Student: The target is a GIY-YIG domain-containing protein from Candidatus Nitrosotenuis uzonensis.

Target sequence: MSTELAWSDWLDFSQEQISMVPESSGVYMMHAAMKILYIGGSSNIKGSVSELASKECTCNAKRFKYAKTADYKQEAGRLIQEYKQKHGGSMPICM

Starting nanobody, numbered sequentially like the target: QVQLQESGGGLVQAGGSLRLSCAASGYSISDYEMGWYRQAPGKEREFVAAIMYSGSTDYADSVKGRFTISRDNAKNTVYLQMNSLKPEDTAVYYCAALDLTRGFETYWGQGTQVTVSS

Structure prediction before any mutation:
Amino acid sequence: MSTELAWSDWLDFSQEQISMVPESSGVYMMHAAMKILYIGGSSNIKGSVSELASKECTCNAKRFKYAKTADYKQEAGRLIQEYKQKHGGSMPICM
Amino acid sequence: QVQLQESGGGLVQAGGSLRLSCAASGYSISDYEMGWYRQAPGKEREFVAAIMYSGSTDYADSVKGRFTISRDNAKNTVYLQMNSLKPEDTAVYYCAALDLTRGFETYWGQGTQVTVSS
Repeated sequence: MSTELAWSDWLDFSQEQISMVPESSGVYMMHAAMKILYIGGSSNIKGSVSELASKECTCNAKRFKYAKTADYKQEAGRLIQEYKQKHGGSMPICM
Repeated sequence: QVQLQESGGGLVQAGGSLRLSCAASGYSISDYEMGWYRQAPGKEREFVAAIMYSGSTDYADSVKGRFTISRDNAKNTVYLQMNSLKPEDTAVYYCAALDLTRGFETYWGQGTQVTVSS
């Protein structure tokens, strides 16, 4: 049985909130306009979320959340597959 | 099963107002981002307005200052107050809901027609 992720609340996609994100490994996702835009995982959540804030498409996000996990590759893959199952095989818009 | 039902569409003269409602059933909207998209003939569906369960709102630039989104969690309903309507606002308006807790699904209503005559 997989361990449930301990998600943060949905946070404003702002420099203030991003600055408080841990540099730990984990998963994250972001949304705007009633759509999930991006689902990812990395060894440094803060670094990845900071980079996405300045990239085309993901810079339009309004909110994000994250969960710390050492298993970020496996957990990100699982979240992406769950998304695709519910969206006819389509990826989130910014991926 | 989540169901969204729009109402309040119709024909209105330019400069007029309409209020759209979106009633949700089969779940509580307290954990959802709710909002509106619209689609004019021959165009892609475009974002209009969103409201978080926290009350925070977002608007498309084309409607800022004219449209106001609100929610009443006790009635499980979201409203779009549309003022100073223009012919360019003519479209089918769709209620949308994003499940922010599980599944990350976007649910859509069937749409309500708004027609703004000049």

Tutor: All the structures and outcomes here are computed predictions, with no experimental measurement behind them.

Student: What happens when the nanobody takes S56R and T101V?

Tutor: The modelled interface deteriorates. In CDR2, Ser56 only grazes the target's Arg63. Arg56 reaches the target's Asp12 for a salt bridge and hydrogen-bonds to its Trp10 backbone, but puts positive charge near Arg63, which loses its salt bridge to the binder's Glu33. CDR3 position 101 has no steady contact either way. The start remains the template for further mutants.

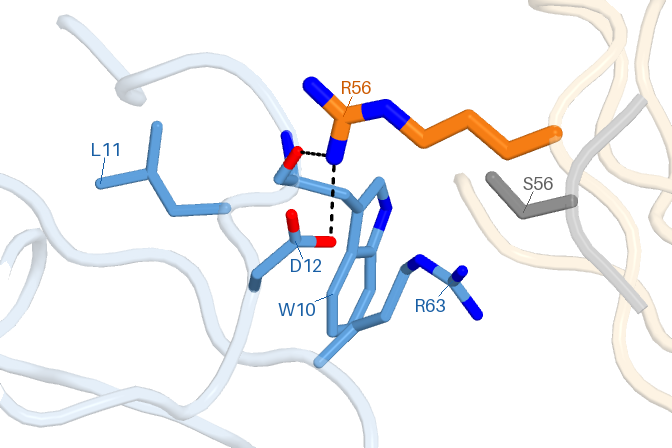
S56R near target Trp10, Asp12 and Arg63, with the old side chain gray, the new one orange and target residues blue. Dashes in these pictures mark polar contacts in a single prediction; the text counts only contacts that most of the models share.

Student: What about G35Y with L98I?

Tutor: The modelled interface deteriorates sharply, and no reliable pose emerges. In the template, CDR1's Gly35 lies beside the target's Met34, while CDR3's Leu98 packs against target His31, Met34, Lys35 and Ile36. A tyrosine may not fit where glycine was, but either change could be responsible.

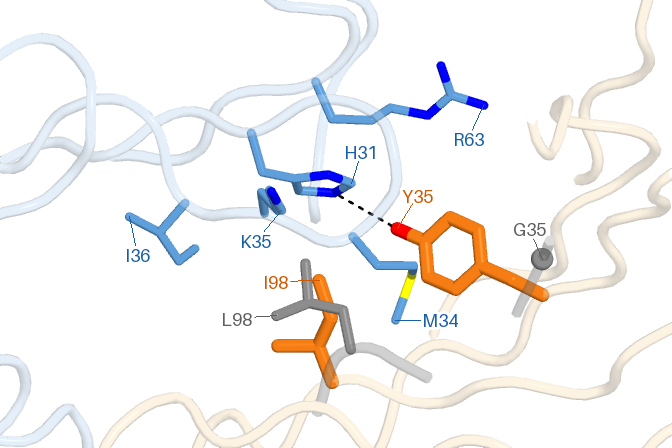
L98I and G35Y with target His31, Met34, Lys35 and Ile36.

Student: And L100Y with F104A, both in CDR3?

Tutor: This pair makes the modelled interface deteriorate. Leu100 packs against the target's Trp10 and His31, and its backbone hydrogen-bonds to Trp10. Tyrosine trades that bond for one to His31 and adds contact with Ile36. Phe104 covers the target's Met29, Ile36 and Leu79; alanine keeps only Ile36, though it picks up Tyr83 and a backbone bond to His87. The new contacts apparently cannot replace the old hydrophobic cover.

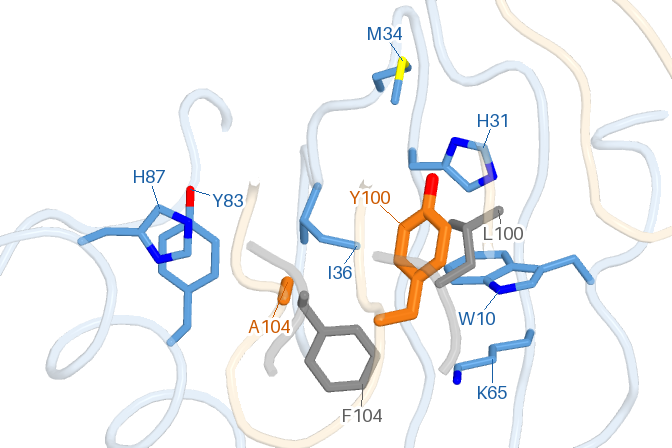
F104A and L100Y among target Trp10, His31, Ile36, Tyr83 and His87.

Student: How does G35F with Y53Q fare?

Tutor: There is a large deterioration in the modelled interface. Phe35 packs against the target's Ala33 and Met34, but the pose shifts, and the binder's Glu33 and Phe47 lose their hold on that methionine. The ring probably displaces its neighbours. In CDR2, Gln53 also gives up tyrosine's faint touch on target Trp10.

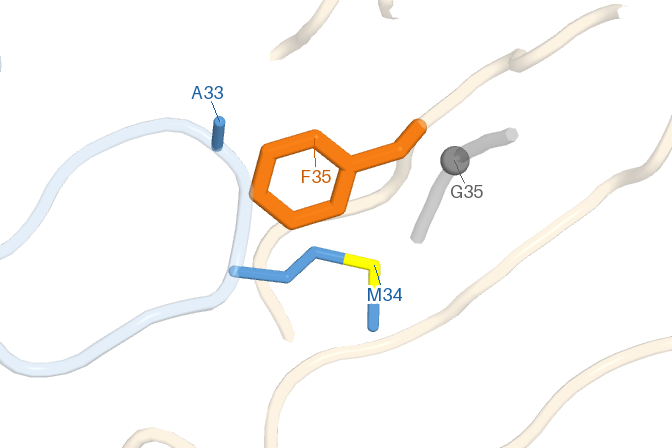
G35F beside target Ala33 and Met34.

Student: What do L98M and F104V do?

Tutor: With these the modelled interface deteriorates. Met98 retains leucine's contacts except the target's His31. Val104 leaves the target's Met29, Ile36 and Leu79 and packs only against Tyr83, suggesting that valine is too short to span that hydrophobic patch.

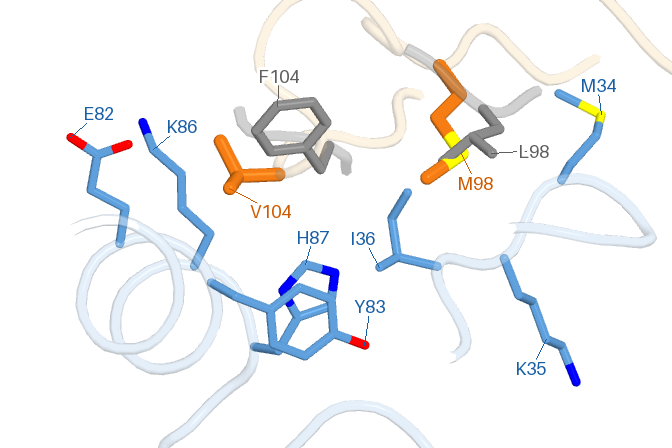
F104V and L98M near target Met34, Lys35, Ile36 and Tyr83.

Student: Suppose the changes are E33A and E105Q.

Tutor: The modelled interface deteriorates. The binder's Glu33, in CDR1, hydrogen-bonds to the target's His31 and Met34 backbone and forms a salt bridge with Arg63. Alanine keeps only the packing against Met34. CDR3 position 105 merely skims target Lys86 as either residue, so the lost polar network is the likelier cause.

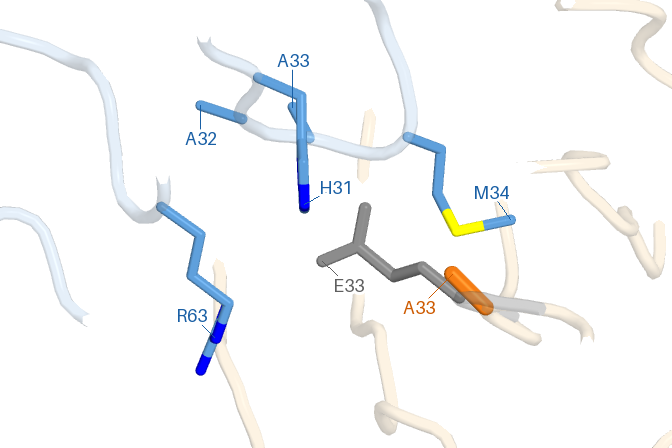
E33A facing target His31, Met34 and Arg63.

Student: What comes of L100M with F104R?

Tutor: The modelled interface deteriorates severely. Met100 stays on the target's Trp10 but leaves His31, and its backbone bond moves to Lys65. Arg104 still lies across target Met29 and Ile36, but brings positive charge onto a hydrophobic patch and close to Lys65, which is plausibly costly. The binder's Glu33 also loses its salt bridge.

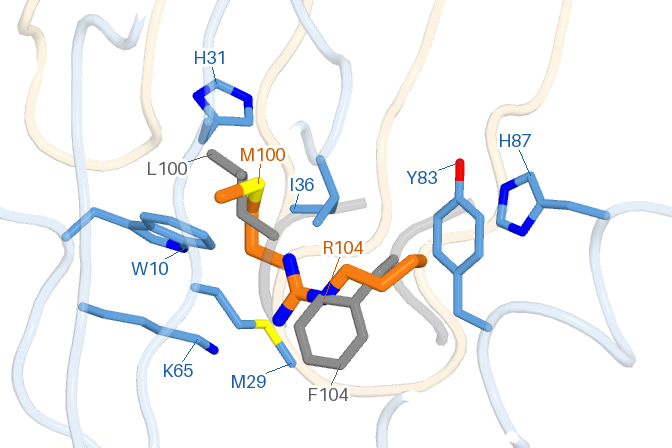
F104R and L100M near target Trp10, Met29, Ile36 and Lys65.

Student: And S56D with L100F?

Tutor: Here the modelled interface deteriorates greatly. Asp56 forms a salt bridge with the target's Arg63, but sits near the like-charged Asp12, and the binder's Glu33 loses its own bridge to Arg63. The two acids may compete. Phe100 adds packing against target Ile36 but drops the backbone bond to Trp10.

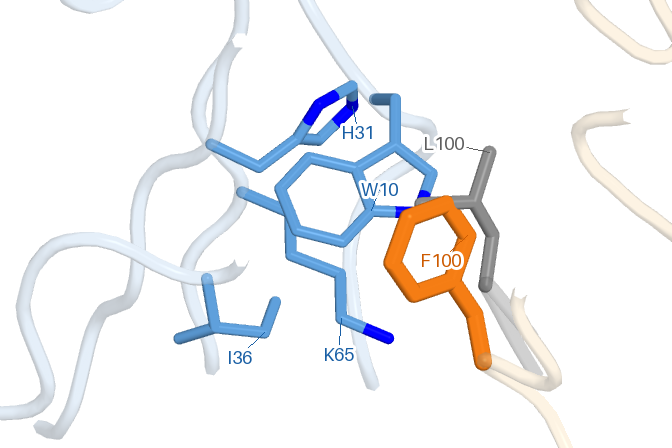
L100F with target Trp10, His31 and Ile36.

Student: What is predicted for G35E with E105I?

Tutor: A steep deterioration of the modelled interface, with no dependable pose from which to read contacts. Glutamate would put bulk and charge beside the target's Met34, while isoleucine replaces a residue that hardly meets the target. I suspect position 35, though the pair cannot be separated.

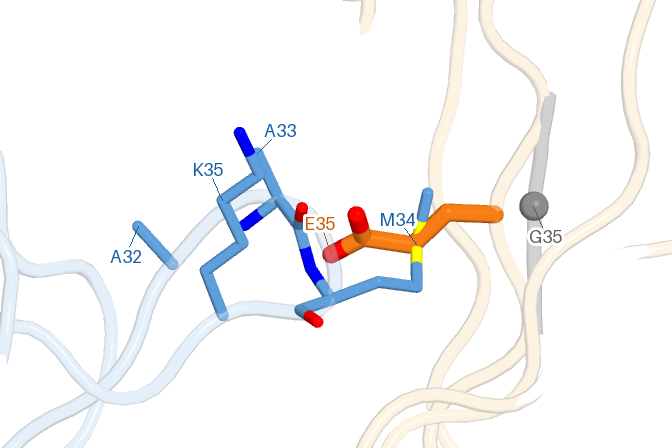
G35E laid onto the template's pose, near target Ala33, Met34 and Lys35.

Student: How about Y53F and S56M?

Tutor: The modelled interface deteriorates with this pair. Phe53 has no steady contact, where tyrosine brushed the target's Trp10. Met56 packs against target Arg63, but the binder's Glu33 loses its bridge to that arginine and its bond to the target's Met34 backbone. The added packing seems a poor exchange.

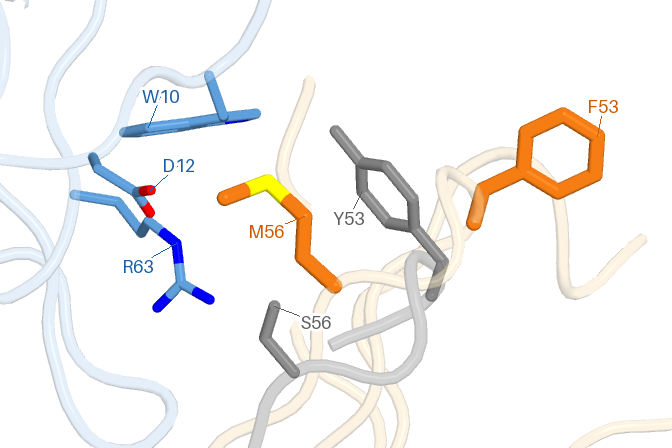
S56M and Y53F near target Trp10, Asp12 and Arg63.

Student: What about L98I with L100D?

Tutor: The modelled interface deteriorates by a wide margin. Asp100 hydrogen-bonds to the target's Trp10 and forms a salt bridge with Lys65, but leaves His31. Ile98 holds only target Met34, losing His31, Lys35 and Ile36. Isoleucine branches closer to the backbone than leucine, so shape may matter here as well as hydrophobicity.

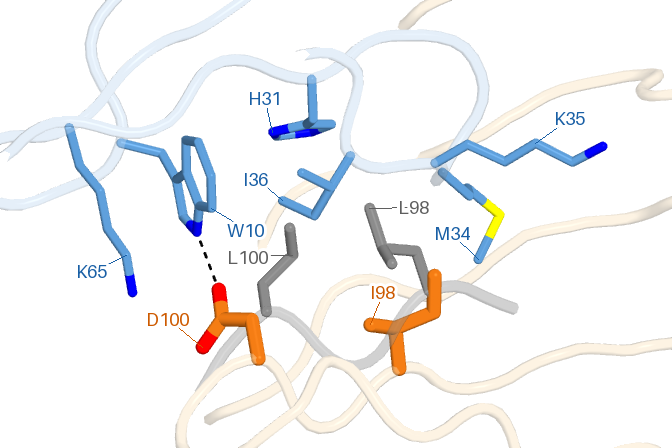
L100D and L98I with target Trp10, His31, Met34 and Lys65.

Student: And L100M with F104L?

Tutor: Again the modelled interface deteriorates. Met100 reproduces leucine's contacts, and Leu104 keeps the target's Met29 and Ile36, exchanging Leu79 for Tyr83 and a backbone bond to His87. Farther off, the binder's Glu33 loses its salt bridge. The earlier L100M mutant with Arg104 fares worse still, so leucine appears better tolerated at 104 than arginine.

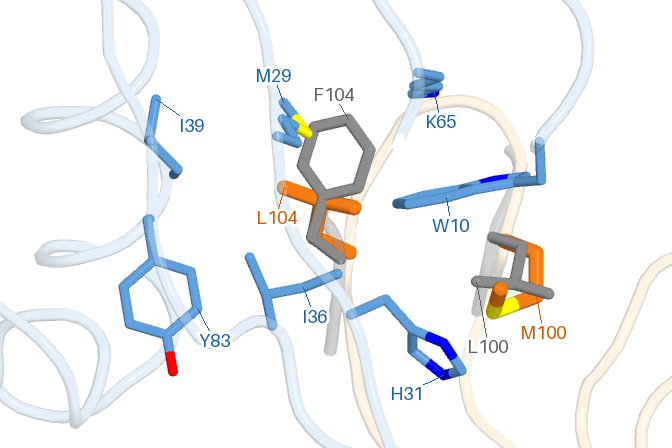
F104L and L100M among target Trp10, Met29, His31, Ile36 and Tyr83.

Student: What happens with S56R and G103D?

Tutor: The modelled interface improves, and this mutant becomes the template. Arg56 again forms a salt bridge with the target's Asp12 while lying near Arg63, but now the binder's Glu33 keeps its own bridge. In CDR3, Asp103 packs against target Lys86, which glycine only grazed, and the charges are complementary. The binder's Arg102 gains a backbone bond to Lys86 too. Since S56R fares worse alongside T101V, the accompanying change evidently matters.

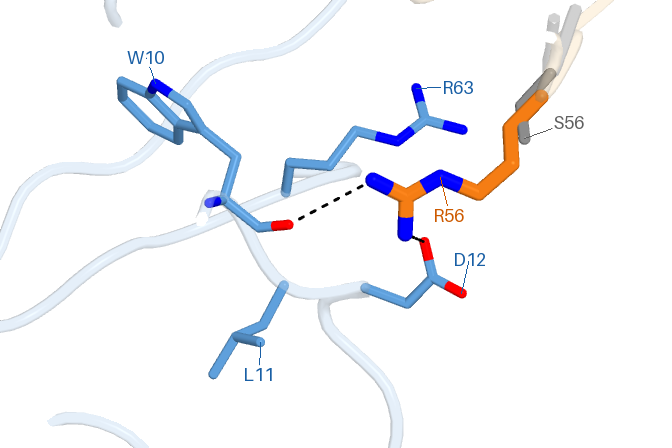
S56R with target Trp10, Asp12 and Arg63.

Student: What do M34W and E105Q do on that template?

Tutor: They improve the modelled interface, and both are carried forward. The binder's residue 34, in CDR1, scarcely reaches the target's Met34 as either methionine or tryptophan. Gln105 only brushes target Lys86 and His87, where glutamate packed against His87. These contacts don't explain the gain. The effect may be indirect, since the binder's Glu33 adds packing and a hydrogen bond at target Ala33.

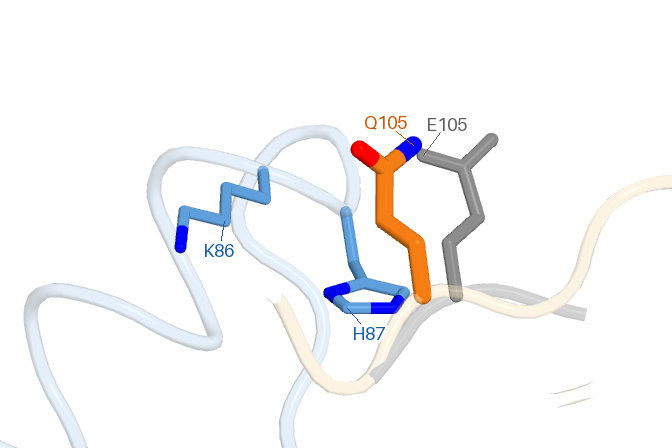
E105Q near target Lys86 and His87.

Student: How does L98D with F104G turn out?

Tutor: The modelled interface deteriorates drastically. Asp98 retains only a faint touch on the target's Met34 and Lys35, losing His31 and Ile36. Gly104 has no side chain to cover target Met29, Ile36 and Lys65 as phenylalanine does in this template. Much of CDR3's hydrophobic packing disappears at once, which probably explains the scale.

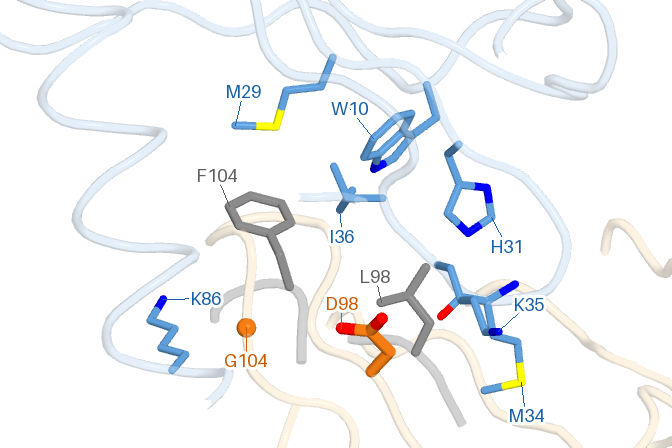
F104G and L98D near target Met29, His31, Met34, Lys35 and Ile36.

Student: And G35L with L100V?

Tutor: The modelled interface deteriorates heavily, leaving no trustworthy pose. Valine might fall short of the target's Trp10 and His31, where Leu100 rests. But aromatic, acidic and aliphatic replacements for the binder's Gly35 have all accompanied large losses, which points to a lack of room there.

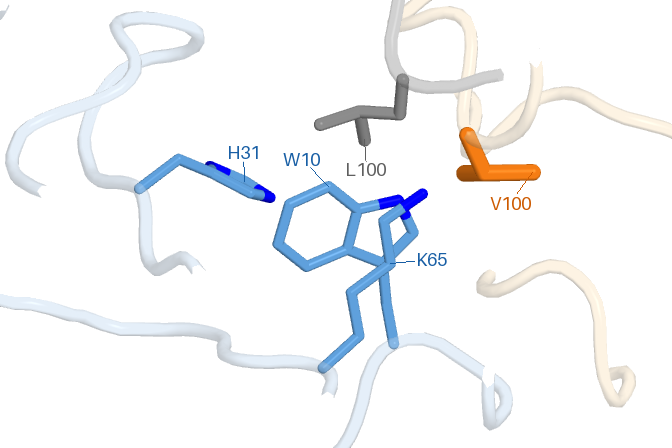
L100V with target Trp10, His31 and Lys65.

Student: What about D103Y with F104Y?

Tutor: The modelled interface is essentially unchanged, so the template stays. Tyr103 packs against the target's Lys86 as aspartate does, suggesting that a negative charge is not essential. Tyr104 keeps the ring's contacts and adds target Trp10, a hydrogen bond to Lys65 and a backbone bond to His87. The binder's Glu33 loses its hold on target His31, perhaps cancelling those gains.

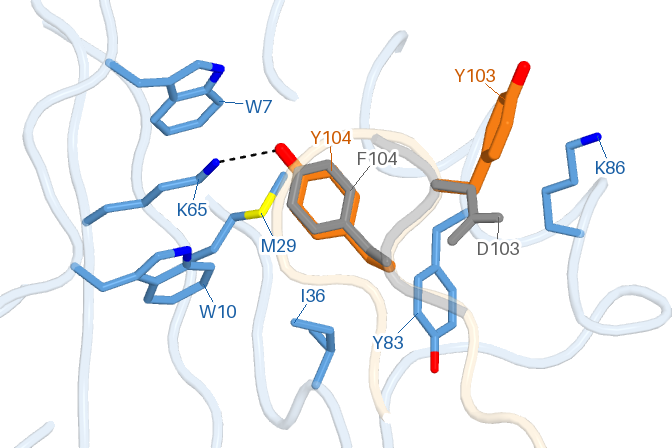
F104Y and D103Y near target Trp10, Met29, Ile36, Lys65 and Lys86.

Student: And S54D with R102H?

Tutor: The modelled interface improves, making this the template. CDR2 position 54 has no steady contact before or after, and CDR3 position 102 only skims the target's Lys86 as either residue. The binder's Arg56 gains a hydrogen bond to the target's Trp10 backbone. Direct contacts leave the gain unexplained, though less positive charge may suit a site rich in lysine and arginine.

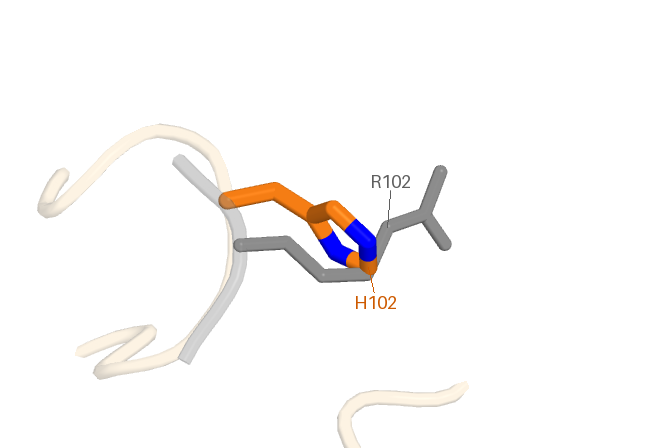
R102H, with no target residue close enough to be drawn.

Student: Which design comes out best overall?

Tutor: That last mutant, carrying M34W, S54D, S56R, R102H, G103D and E105Q. Its modelled interface is confidently predicted and greatly improved over the start. The changes arrive in pairs, so none earns credit alone.

Final sequence: QVQLQESGGGLVQAGGSLRLSCAASGYSISDYEWGWYRQAPGKEREFVAAIMYDGRTDYADSVKGRFTISRDNAKNTVYLQMNSLKPEDTAVYYCAALDLTHDFQTYWGQGTQVTVSS

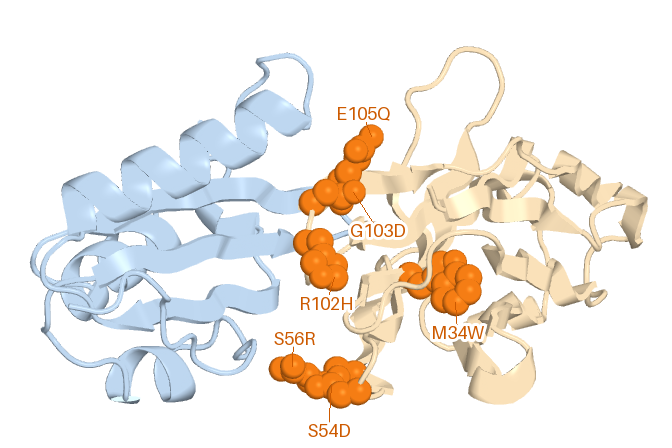
The final complex, with the target pale blue, the binder pale orange and side chains that differ from the start as orange spheres.

Student: So what does this target want from a binder?

Tutor: The predictions favor a hydrophobic grip around the target's Ala33 and Met34, supplied by the binder's framework Tyr37 and Phe47 and by Ala96, Leu98 and Thr106 in CDR3. They favor leucine at 100 against target Trp10 and His31, and an aromatic ring at 104, phenylalanine or perhaps tyrosine, over target Met29 and Ile36.

Among the binder's polar residues, they favor Glu33 bonding to target His31, Arg63 and the Met34 backbone, with Asp58 also pairing with Arg63. Arg56 can reach target Asp12, and a side chain at 103 can rest on Lys86. The gains come from changes around the rim that leave the central residues in place.

The predictions weigh against adding a side chain at Gly35, replacing Leu98 or Leu100, putting small or positively charged residues at 104, and gaining a new contact at the expense of Glu33's network.